# Side-chain changes in an antibody against a DUF2288 protein

The starting design was an antibody Fv directed at a DUF2288 domain-containing protein from Cyanobacteriota. All structures and binding outcomes here were computed, and none was measured experimentally.

Target sequence: MSDFKAQLKEQLAEVDWKDLIPHAQRDALIIVHPQLDLIEVGCAIALDDTFLVQNWISEQLIKKPSSEELSNWNEEPEIKFKTLIVQPFVIASVIPSI

Starting design: VH: QVQLQESGPGLVKPSETLSLTCTVSGFPVGDRFWHWVRQAPGKGLEWLGVIQVDGTTNYNTPFTSRLTISVDTSKNQFSLKLSSVTAADTAVYYCARAEQLALDHWGQGTLVTVSS VL: EIVLTQSPDFQSVTPKEKVTITCRASQSVDKMLHWYQQKPDQSPKLLIKHATTLESGIPSRFSGSGSGTDFTLTINSLEAEDAATYYCQQTNFSPDTFGQGTKLEIK

The two are predicted to dock like this:
């Protein structure tokens, strides 16, 4: 459990939208609301905590990117994301500009 | 119907810890997200933080070292502790429920005065 | 942190008039913008969620519009009971932030 969180923390990266496009194209990109801790979300998904994950989905705190979001991000070359790989998914959270 | 009620001491001395409890009725505290918001006299609303049933919290930046929000599912309550208070912490404190990020139910608020 | 700037700060209004309050965000918050009404000595009450959705039980004279950075709360045909302070809140970014408030008074 704690070893798995440490592995996720080592994978935590900051990337541009460009690096996430392939994952969105394969329908594997999940967007996480910034009030949630990306490591905790990664753990819940990996451990199949269906109650917690379903609660986040119903509250719109985790979701697939909307077409509007994809369009906006394609036009914002400087937008940054925190990201983790939780196979088969990539989860990401927008990092707000200054 | 969902109801929230704040309770706790209305007077706290400087440097001590402000402690409040929100009692939730008509809805399980183990569902949704639960917030604390305050309002200094004559001022606007200030978001303090949020907790969910797994104990995960997110706090407003100025409060990260002083604020603790906790949940007690057996009593259907969630609580706020704010340490090292000063006169600047005098405010009406509200608890609230979020649904899809909007605060759809609020307690009636409780005034906490920080005074020697 | 996202700054929400409301206009006007204060407005004295006559019943049955249309009232418009604006909220401008320092960067896009998509539709994650909510409006609250607070009467003196009362807790805030949710009016509009996600920029445009009227909360259940709120009179239809209230409406919201906008997306991104510019948002409007409209009260069509103001009633005396609408004298209150109105706040916008964004929840697209953490921390949540509120506008400074718009106080409406009845002439």
């Amino acid at each position: 459990m704690s070893d798995f969180k440490a592995q996720l923390k080592e994978q935590l990266a900051e990337v541009d939208w460009k690096d996430l496009i392939p994952h969105a194209q394969r329908d594997a990109l999940i967007i996480v609301h910034p009030q949630l801790d990306l490591i905790e979300v990664g753990c819940a998904i990996a451990l199949d905590d269906t109650f917690l994950v379903q609660n986040w989905i119903s509250e719109q705190l985790i979701k697939k990117p909307s077409s509007e979001e994809l369009s906006n991000w394609n036009e914002e070359p400087e937008i940054k994301f925190k990201t983790l790989i939780v196979q088969p998914f990539v989860i990401a959270s927008v990092i707000p500009s200054i | 119907q969902v109801q929230l009620q704040e309770s706790g001491p209305g007077l706290v001395k400087p440097s001590e810890t402000l402690s409040l409890t929100c009692t939730v009725s008509g809805f399980p505290v183990g569902d949704r997200f639960w917030h604390w918001v305050r309002q200094a006299p004559g001022k606007g609303l200030e978001w303090l933080g949020v907790i969910q049933v797994d104990g995960t919290t997110n706090y407003n930046t100025p409060f990260t070292s002083r604020l603790t929000i906790s949940v007690d599912t057996s009593k259907n309550q969630f609580s706020l502790k704010l340490s090292s208070v000063t006169a600047a912490d005098t405010a009406v404190y509200y608890c609230a429920r979020a649904e899809q990020l909007a605060l759809d139910h609020w307690g009636q608020g409780t005034l906490v005065t920080v005074s020697s | 942190e996202i700054v929400l700037t409301q206009s006007p700060d204060f407005q004295s209004v006559t019943p049955k008039e249309k009232v418009t309050i604006t909220c401008r965000a320092s960067q896009s918050v998509d539709k994650m913008l909510h409006w609250y009404q607070q009467k003196p000595d009362q807790s805030p009450k949710l009016l509009i969620k996600h920029a445009t959705t009227l909360e259940s039980g709120i009179p239809s004279r209230f409406s919201g519009s906008g997306s991104g950075t510019d948002f409007t709360l409209t009260i069509n045909s103001l009633e005396a009971e609408d004298a209150a302070t109105y706040y916008c809140q964004q929840t697209n970014f953490s921390p949540d932030t509120f506008g400074q408030g718009t106080k409406l008074e009845i002439k």

Numbering runs sequentially along each chain. The heavy chain sat against a target helix and nearby loops: heavy-chain R32 formed a salt bridge with target E59, and heavy-chain F33 lay against target L36, W56, E59 and L61. The light chain met the target loops around H33 to Q35 and P96 to S97. This was the first working design, to be replaced only by a variant that outranked it.

## 1. Heavy-chain D31I

Heavy-chain D31, in CDR-H1, only grazed target N55. With isoleucine there, the design was predicted to bind worse. It could not be placed reliably on the target, but a hydrophobic side chain may have been a poor neighbour for the polar asparagine.

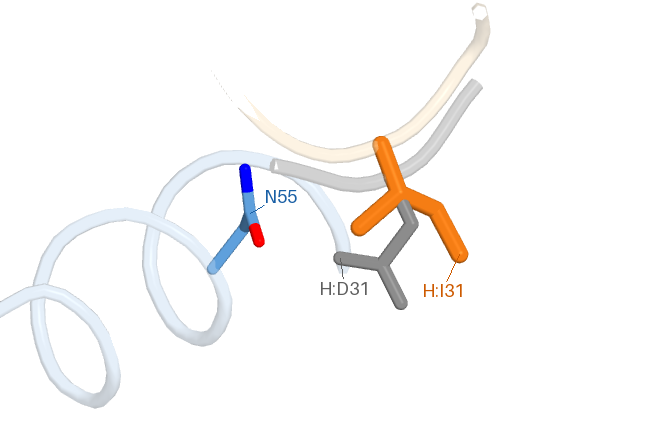
Heavy-chain D31I near target N55, with the old side chain gray, the new one orange and the target blue. In every panel, a dashed line is a polar contact in that particular model; the text goes by what most predictions agree on, which may be fewer bonds.

## 2. Heavy-chain L101Y

In CDR-H3, heavy-chain L101 rested against target H33 and L61. Tyrosine made predicted binding worse. The binding geometry became uncertain, so crowding by the larger ring was only a possible explanation.

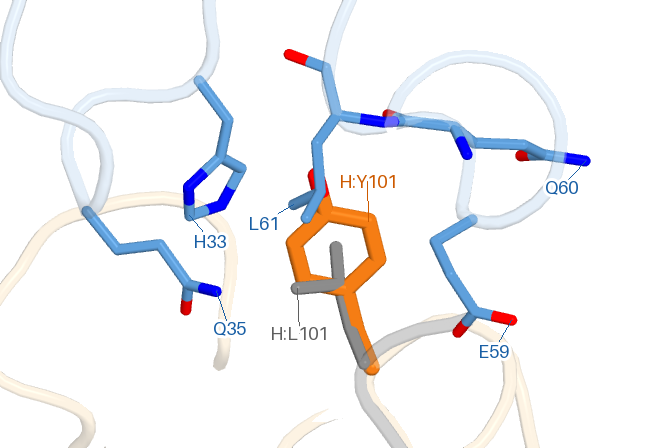
Heavy-chain L101Y, overlaid on the earlier pose, with target H33, Q35, E59, Q60 and L61.

## 3. Heavy-chain Q52L

Heavy-chain Q52, in CDR-H2, hydrogen-bonded to target W56. The leucine design was predicted to bind worse. Its modelled complex was unreliable, although leucine's inability to form side-chain hydrogen bonds offered a plausible reason.

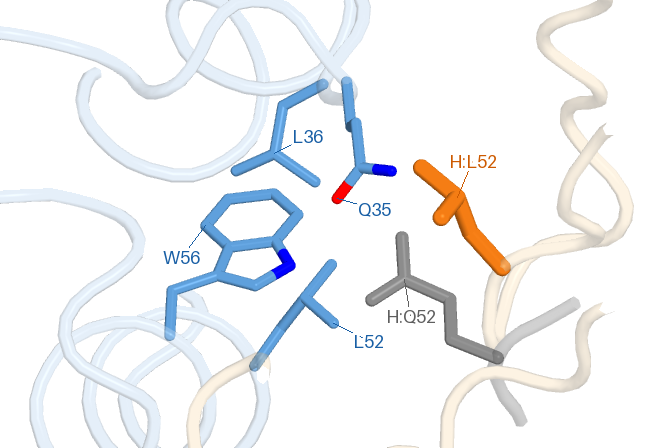
Heavy-chain Q52L among target Q35, L36, L52 and W56.

## 4. Light-chain F93W

The ring of light-chain F93, in CDR-L3, lay against target P96. Worse binding was predicted with tryptophan. The new contacts could not be established, but the bulkier ring may have fitted this loop poorly.

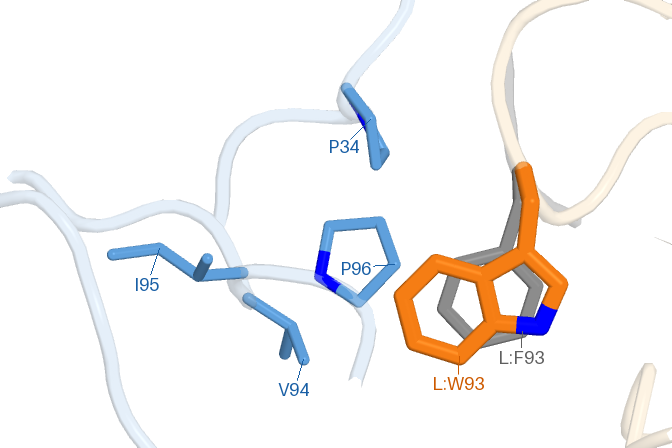
Light-chain F93W with target P34, V94, I95 and P96.

## 5. Heavy-chain E99N

Heavy-chain E99, in CDR-H3, made marginal contact with target E59. The change to asparagine gave worse predicted binding. Removing a negative charge near another therefore did not help, and no dependable structure showed why.

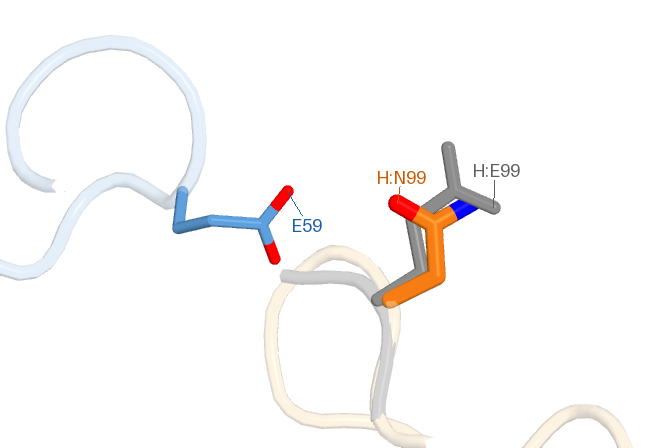
Heavy-chain E99N, overlaid on the earlier pose, near target E59.

## 6. Light-chain N92Y

Light-chain N92, in CDR-L3, scarcely reached target H33 and P34. With tyrosine, the design was predicted to bind far better and became the working design.

The tyrosine hydrogen-bonded to E69 on a target helix, suggesting that its length bridged a gap that asparagine could not. Elsewhere, light-chain Q27 gained packing against target P96 while losing a hydrogen bond to target S97, and heavy-chain F33 lost contact with target L36.

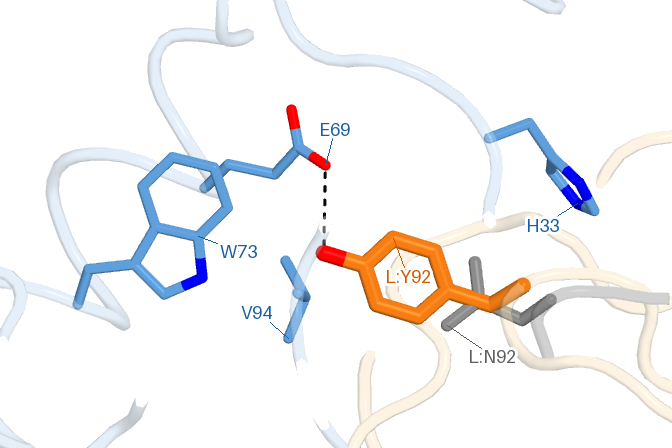
Light-chain N92Y with target H33, E69, W73 and V94.

## 7. Heavy-chain V53P

Heavy-chain V53, in CDR-H2, brushed target F51. The proline variant was predicted to bind far worse than the working design. Proline only skimmed target N55, while heavy-chain F33 exchanged target E59 for L36. These small shifts hardly explained the loss, but proline's restricted backbone may have strained the loop.

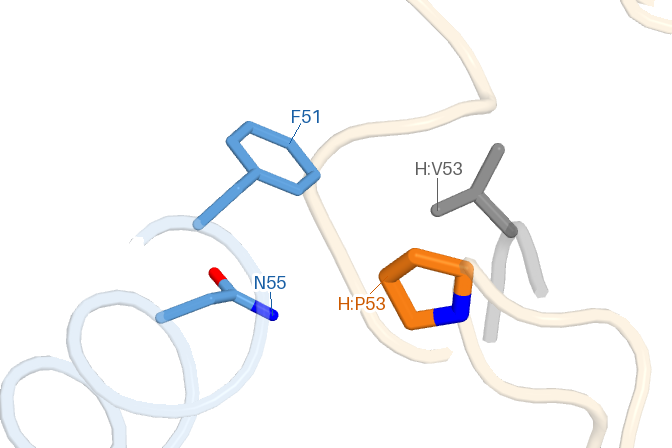
Heavy-chain V53P near target F51 and N55.

## 8. Light-chain Q27T

In CDR-L1, light-chain Q27 touched target P96 and hydrogen-bonded to the backbone of target S97. Threonine left predicted binding about the same, so glutamine stayed. The shorter side chain made no lasting target contact, while heavy-chain F33 regained target L36. The glutamine's contacts were probably dispensable.

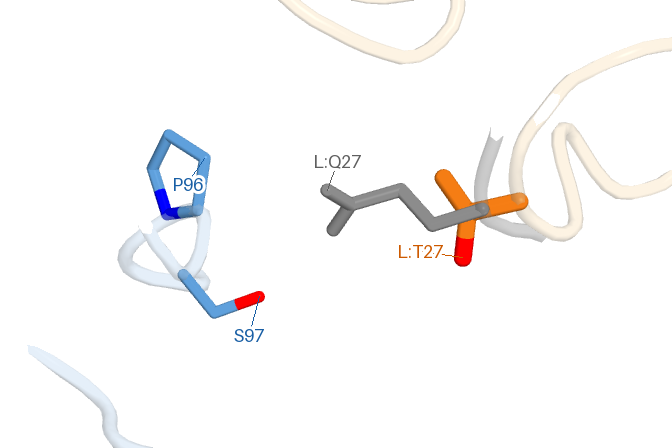
Light-chain Q27T beside target P96 and S97.

## 9. Light-chain M32Y

Light-chain M32, also in CDR-L1, lay just within reach of target Q60. Better binding was predicted with tyrosine, which joined the working design.

The ring settled against target H33, and this aromatic packing probably helped. Hydrogen bonds also formed from the light-chain T91 backbone to target Q35 and from light-chain Q27 to target S97. Meanwhile, heavy-chain N58 left target Q35, heavy-chain Q100 lost its bond to the target S58 backbone, and heavy-chain F33 traded target E59 for L36.

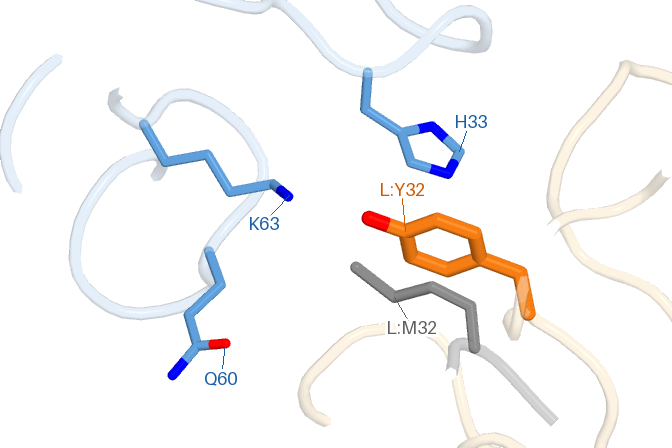
Light-chain M32Y with target H33, Q60 and K63.

## 10. Light-chain F93Y

Light-chain F93 now nestled among target P34, V94, I95 and P96, with its backbone hydrogen-bonded to target Q35. The tyrosine design was predicted to bind far worse. It kept the proline contacts and backbone bond but lost target V94 and I95, and light-chain Q27 lost its packing against target S97. The added hydroxyl probably suited this nonpolar patch poorly.

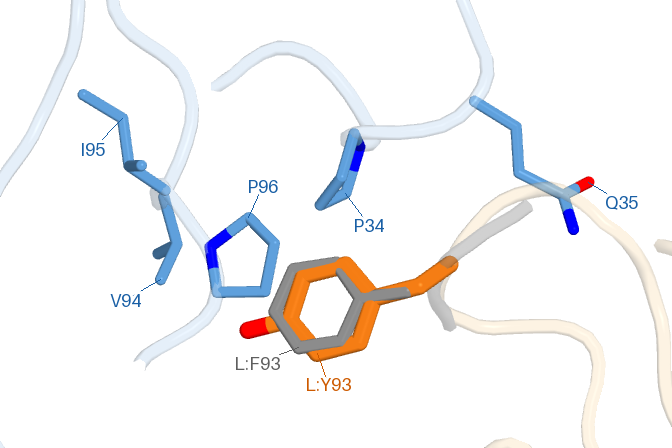
Light-chain F93Y among target P34, Q35, V94, I95 and P96.

## 11. Light-chain F93L

Leucine replaced light-chain F93 at the same nonpolar patch. Predicted binding was far worse. Leucine reached only target P34 and P96, the backbone bond to target Q35 disappeared, and light-chain Q27 lost contacts with target P96 and S97. Together with the tryptophan and tyrosine results, this suggested a need for a flat, nonpolar ring of phenylalanine's size.

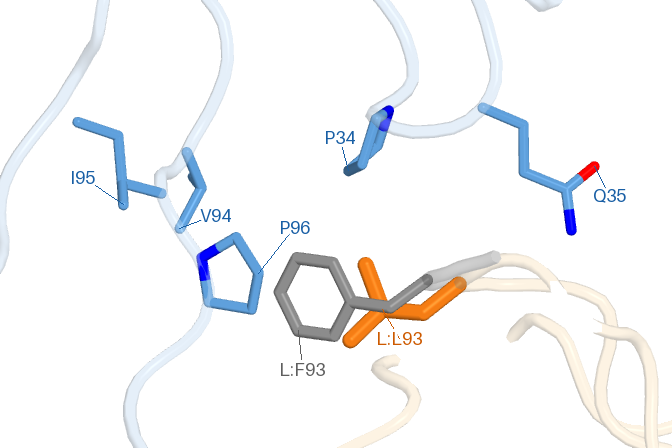
Light-chain F93L with target P34, Q35, V94, I95 and P96.

## 12. Light-chain S94Y

In the working design, light-chain S94 of CDR-L3 had only a glancing contact with target Q35. The tyrosine variant was predicted to bind better and was carried forward.

Its ring lay against target Q35, probably covering more of that residue than serine could. Heavy-chain Q52 switched its hydrogen bond from target W56 to the target Q35 backbone. Heavy-chain F33 lost target L36, and light-chain Q27 lost a hydrogen bond to target S97.

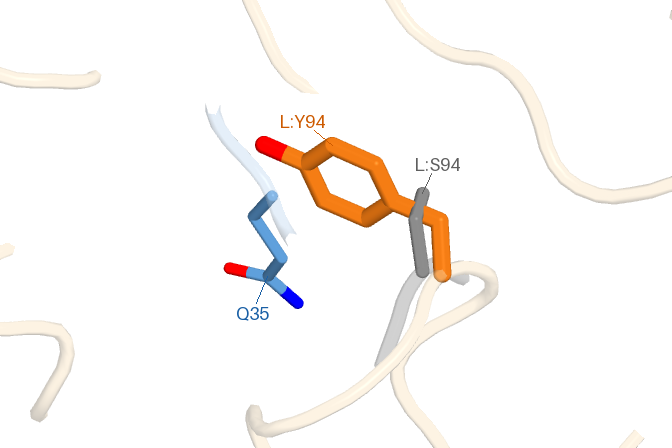
Light-chain S94Y beside target Q35.

## 13. Heavy-chain R32K

Heavy-chain R32, in CDR-H1, lay along target E59 and formed a salt bridge with it. With lysine, predicted binding was essentially unchanged, and arginine was retained. Lysine preserved both interactions, so either positive side chain appeared adequate.

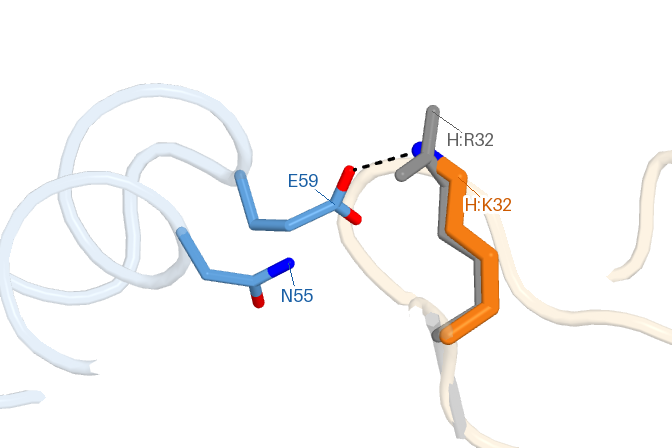
Heavy-chain R32K near target N55 and E59.

## 14. Light-chain Y94E

Glutamate replaced light-chain Y94, whose ring had rested on target Q35. This design was predicted to bind far worse. Glutamate still touched that residue, but heavy-chain Q52 returned from the target Q35 backbone to target W56. As with serine, the broad ring was probably missed, and the charge may have been costly to shield from water.

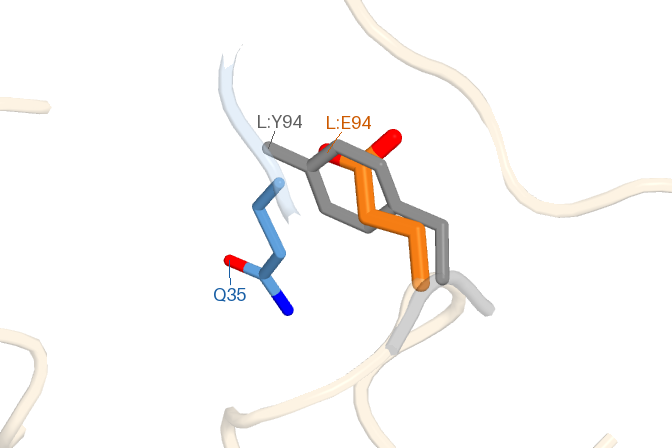
Light-chain Y94E beside target Q35.

## 15. Heavy-chain D54A

Heavy-chain D54, in CDR-H2, leaned on L52 of the target helix. Alanine gave much the same predicted binding and was not adopted. It maintained the contact, which suggested that the carboxylate added little against a nonpolar leucine.

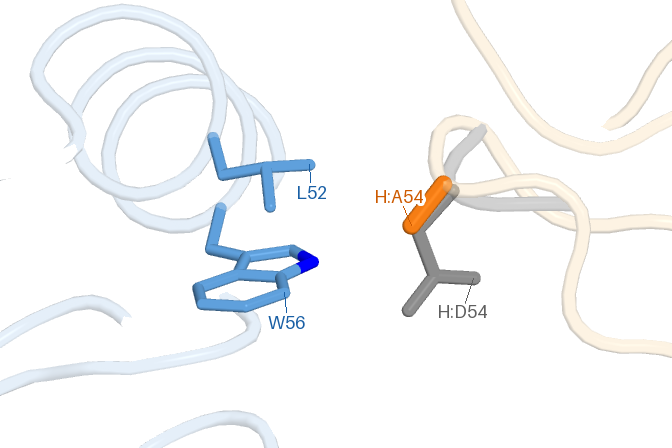
Heavy-chain D54A with target L52 and W56.

## 16. Light-chain Y32S

Light-chain Y32 lay against target H33. The serine design was predicted to bind worse, so tyrosine remained. Serine hydrogen-bonded to the histidine, but this apparently could not replace the ring packing, which methionine had also lacked.

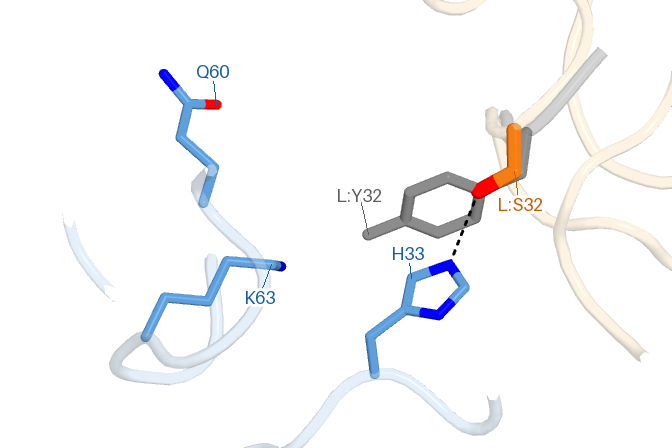
Light-chain Y32S with target H33, Q60 and K63.

## The best design and what the target favored

The best design combined light-chain N92Y, M32Y and S94Y with the unchanged heavy chain. It was predicted to bind far better than the start, with a confidently modelled interface.

Final design: VH: QVQLQESGPGLVKPSETLSLTCTVSGFPVGDRFWHWVRQAPGKGLEWLGVIQVDGTTNYNTPFTSRLTISVDTSKNQFSLKLSSVTAADTAVYYCARAEQLALDHWGQGTLVTVSS VL: EIVLTQSPDFQSVTPKEKVTITCRASQSVDKYLHWYQQKPDQSPKLLIKHATTLESGIPSRFSGSGSGTDFTLTINSLEAEDAATYYCQQTYFYPDTFGQGTKLEIK

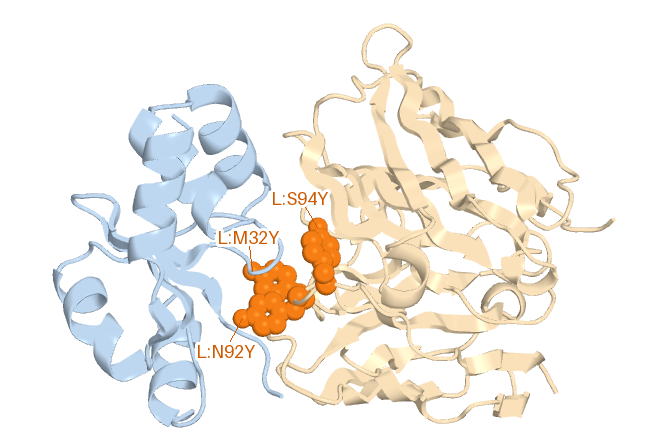
The whole final complex, with the target pale blue, the binder pale orange and side chains that differ from the start as orange spheres.

The predictions favored aromatic light-chain residues around the target's H33 to Q35 loop. Light-chain Y32 covered target H33, and light-chain Y94 covered target Q35. Light-chain Y92, first modelled bonding to target E69, ended against target H33, P34 and V94, so its value may have included packing. Light-chain position 93 favored phenylalanine over every alternative tried, against target P34 and V94 to P96.

On the heavy chain, the predictions favored keeping leucine at 101 against target H33 and L61, a hydrogen-bonding glutamine at 52, and the acidic residues at 31 and 99. Heavy-chain D31 ended hydrogen-bonded to target N55, while the preference for heavy-chain E99 remained unexplained. Arginine or lysine at heavy-chain 32 paired with target E59, and heavy-chain 54 and light-chain 27 tolerated smaller residues.

The predictions most strongly disfavored proline at heavy-chain 53, glutamate at light-chain 94, and tyrosine or leucine in place of light-chain F93.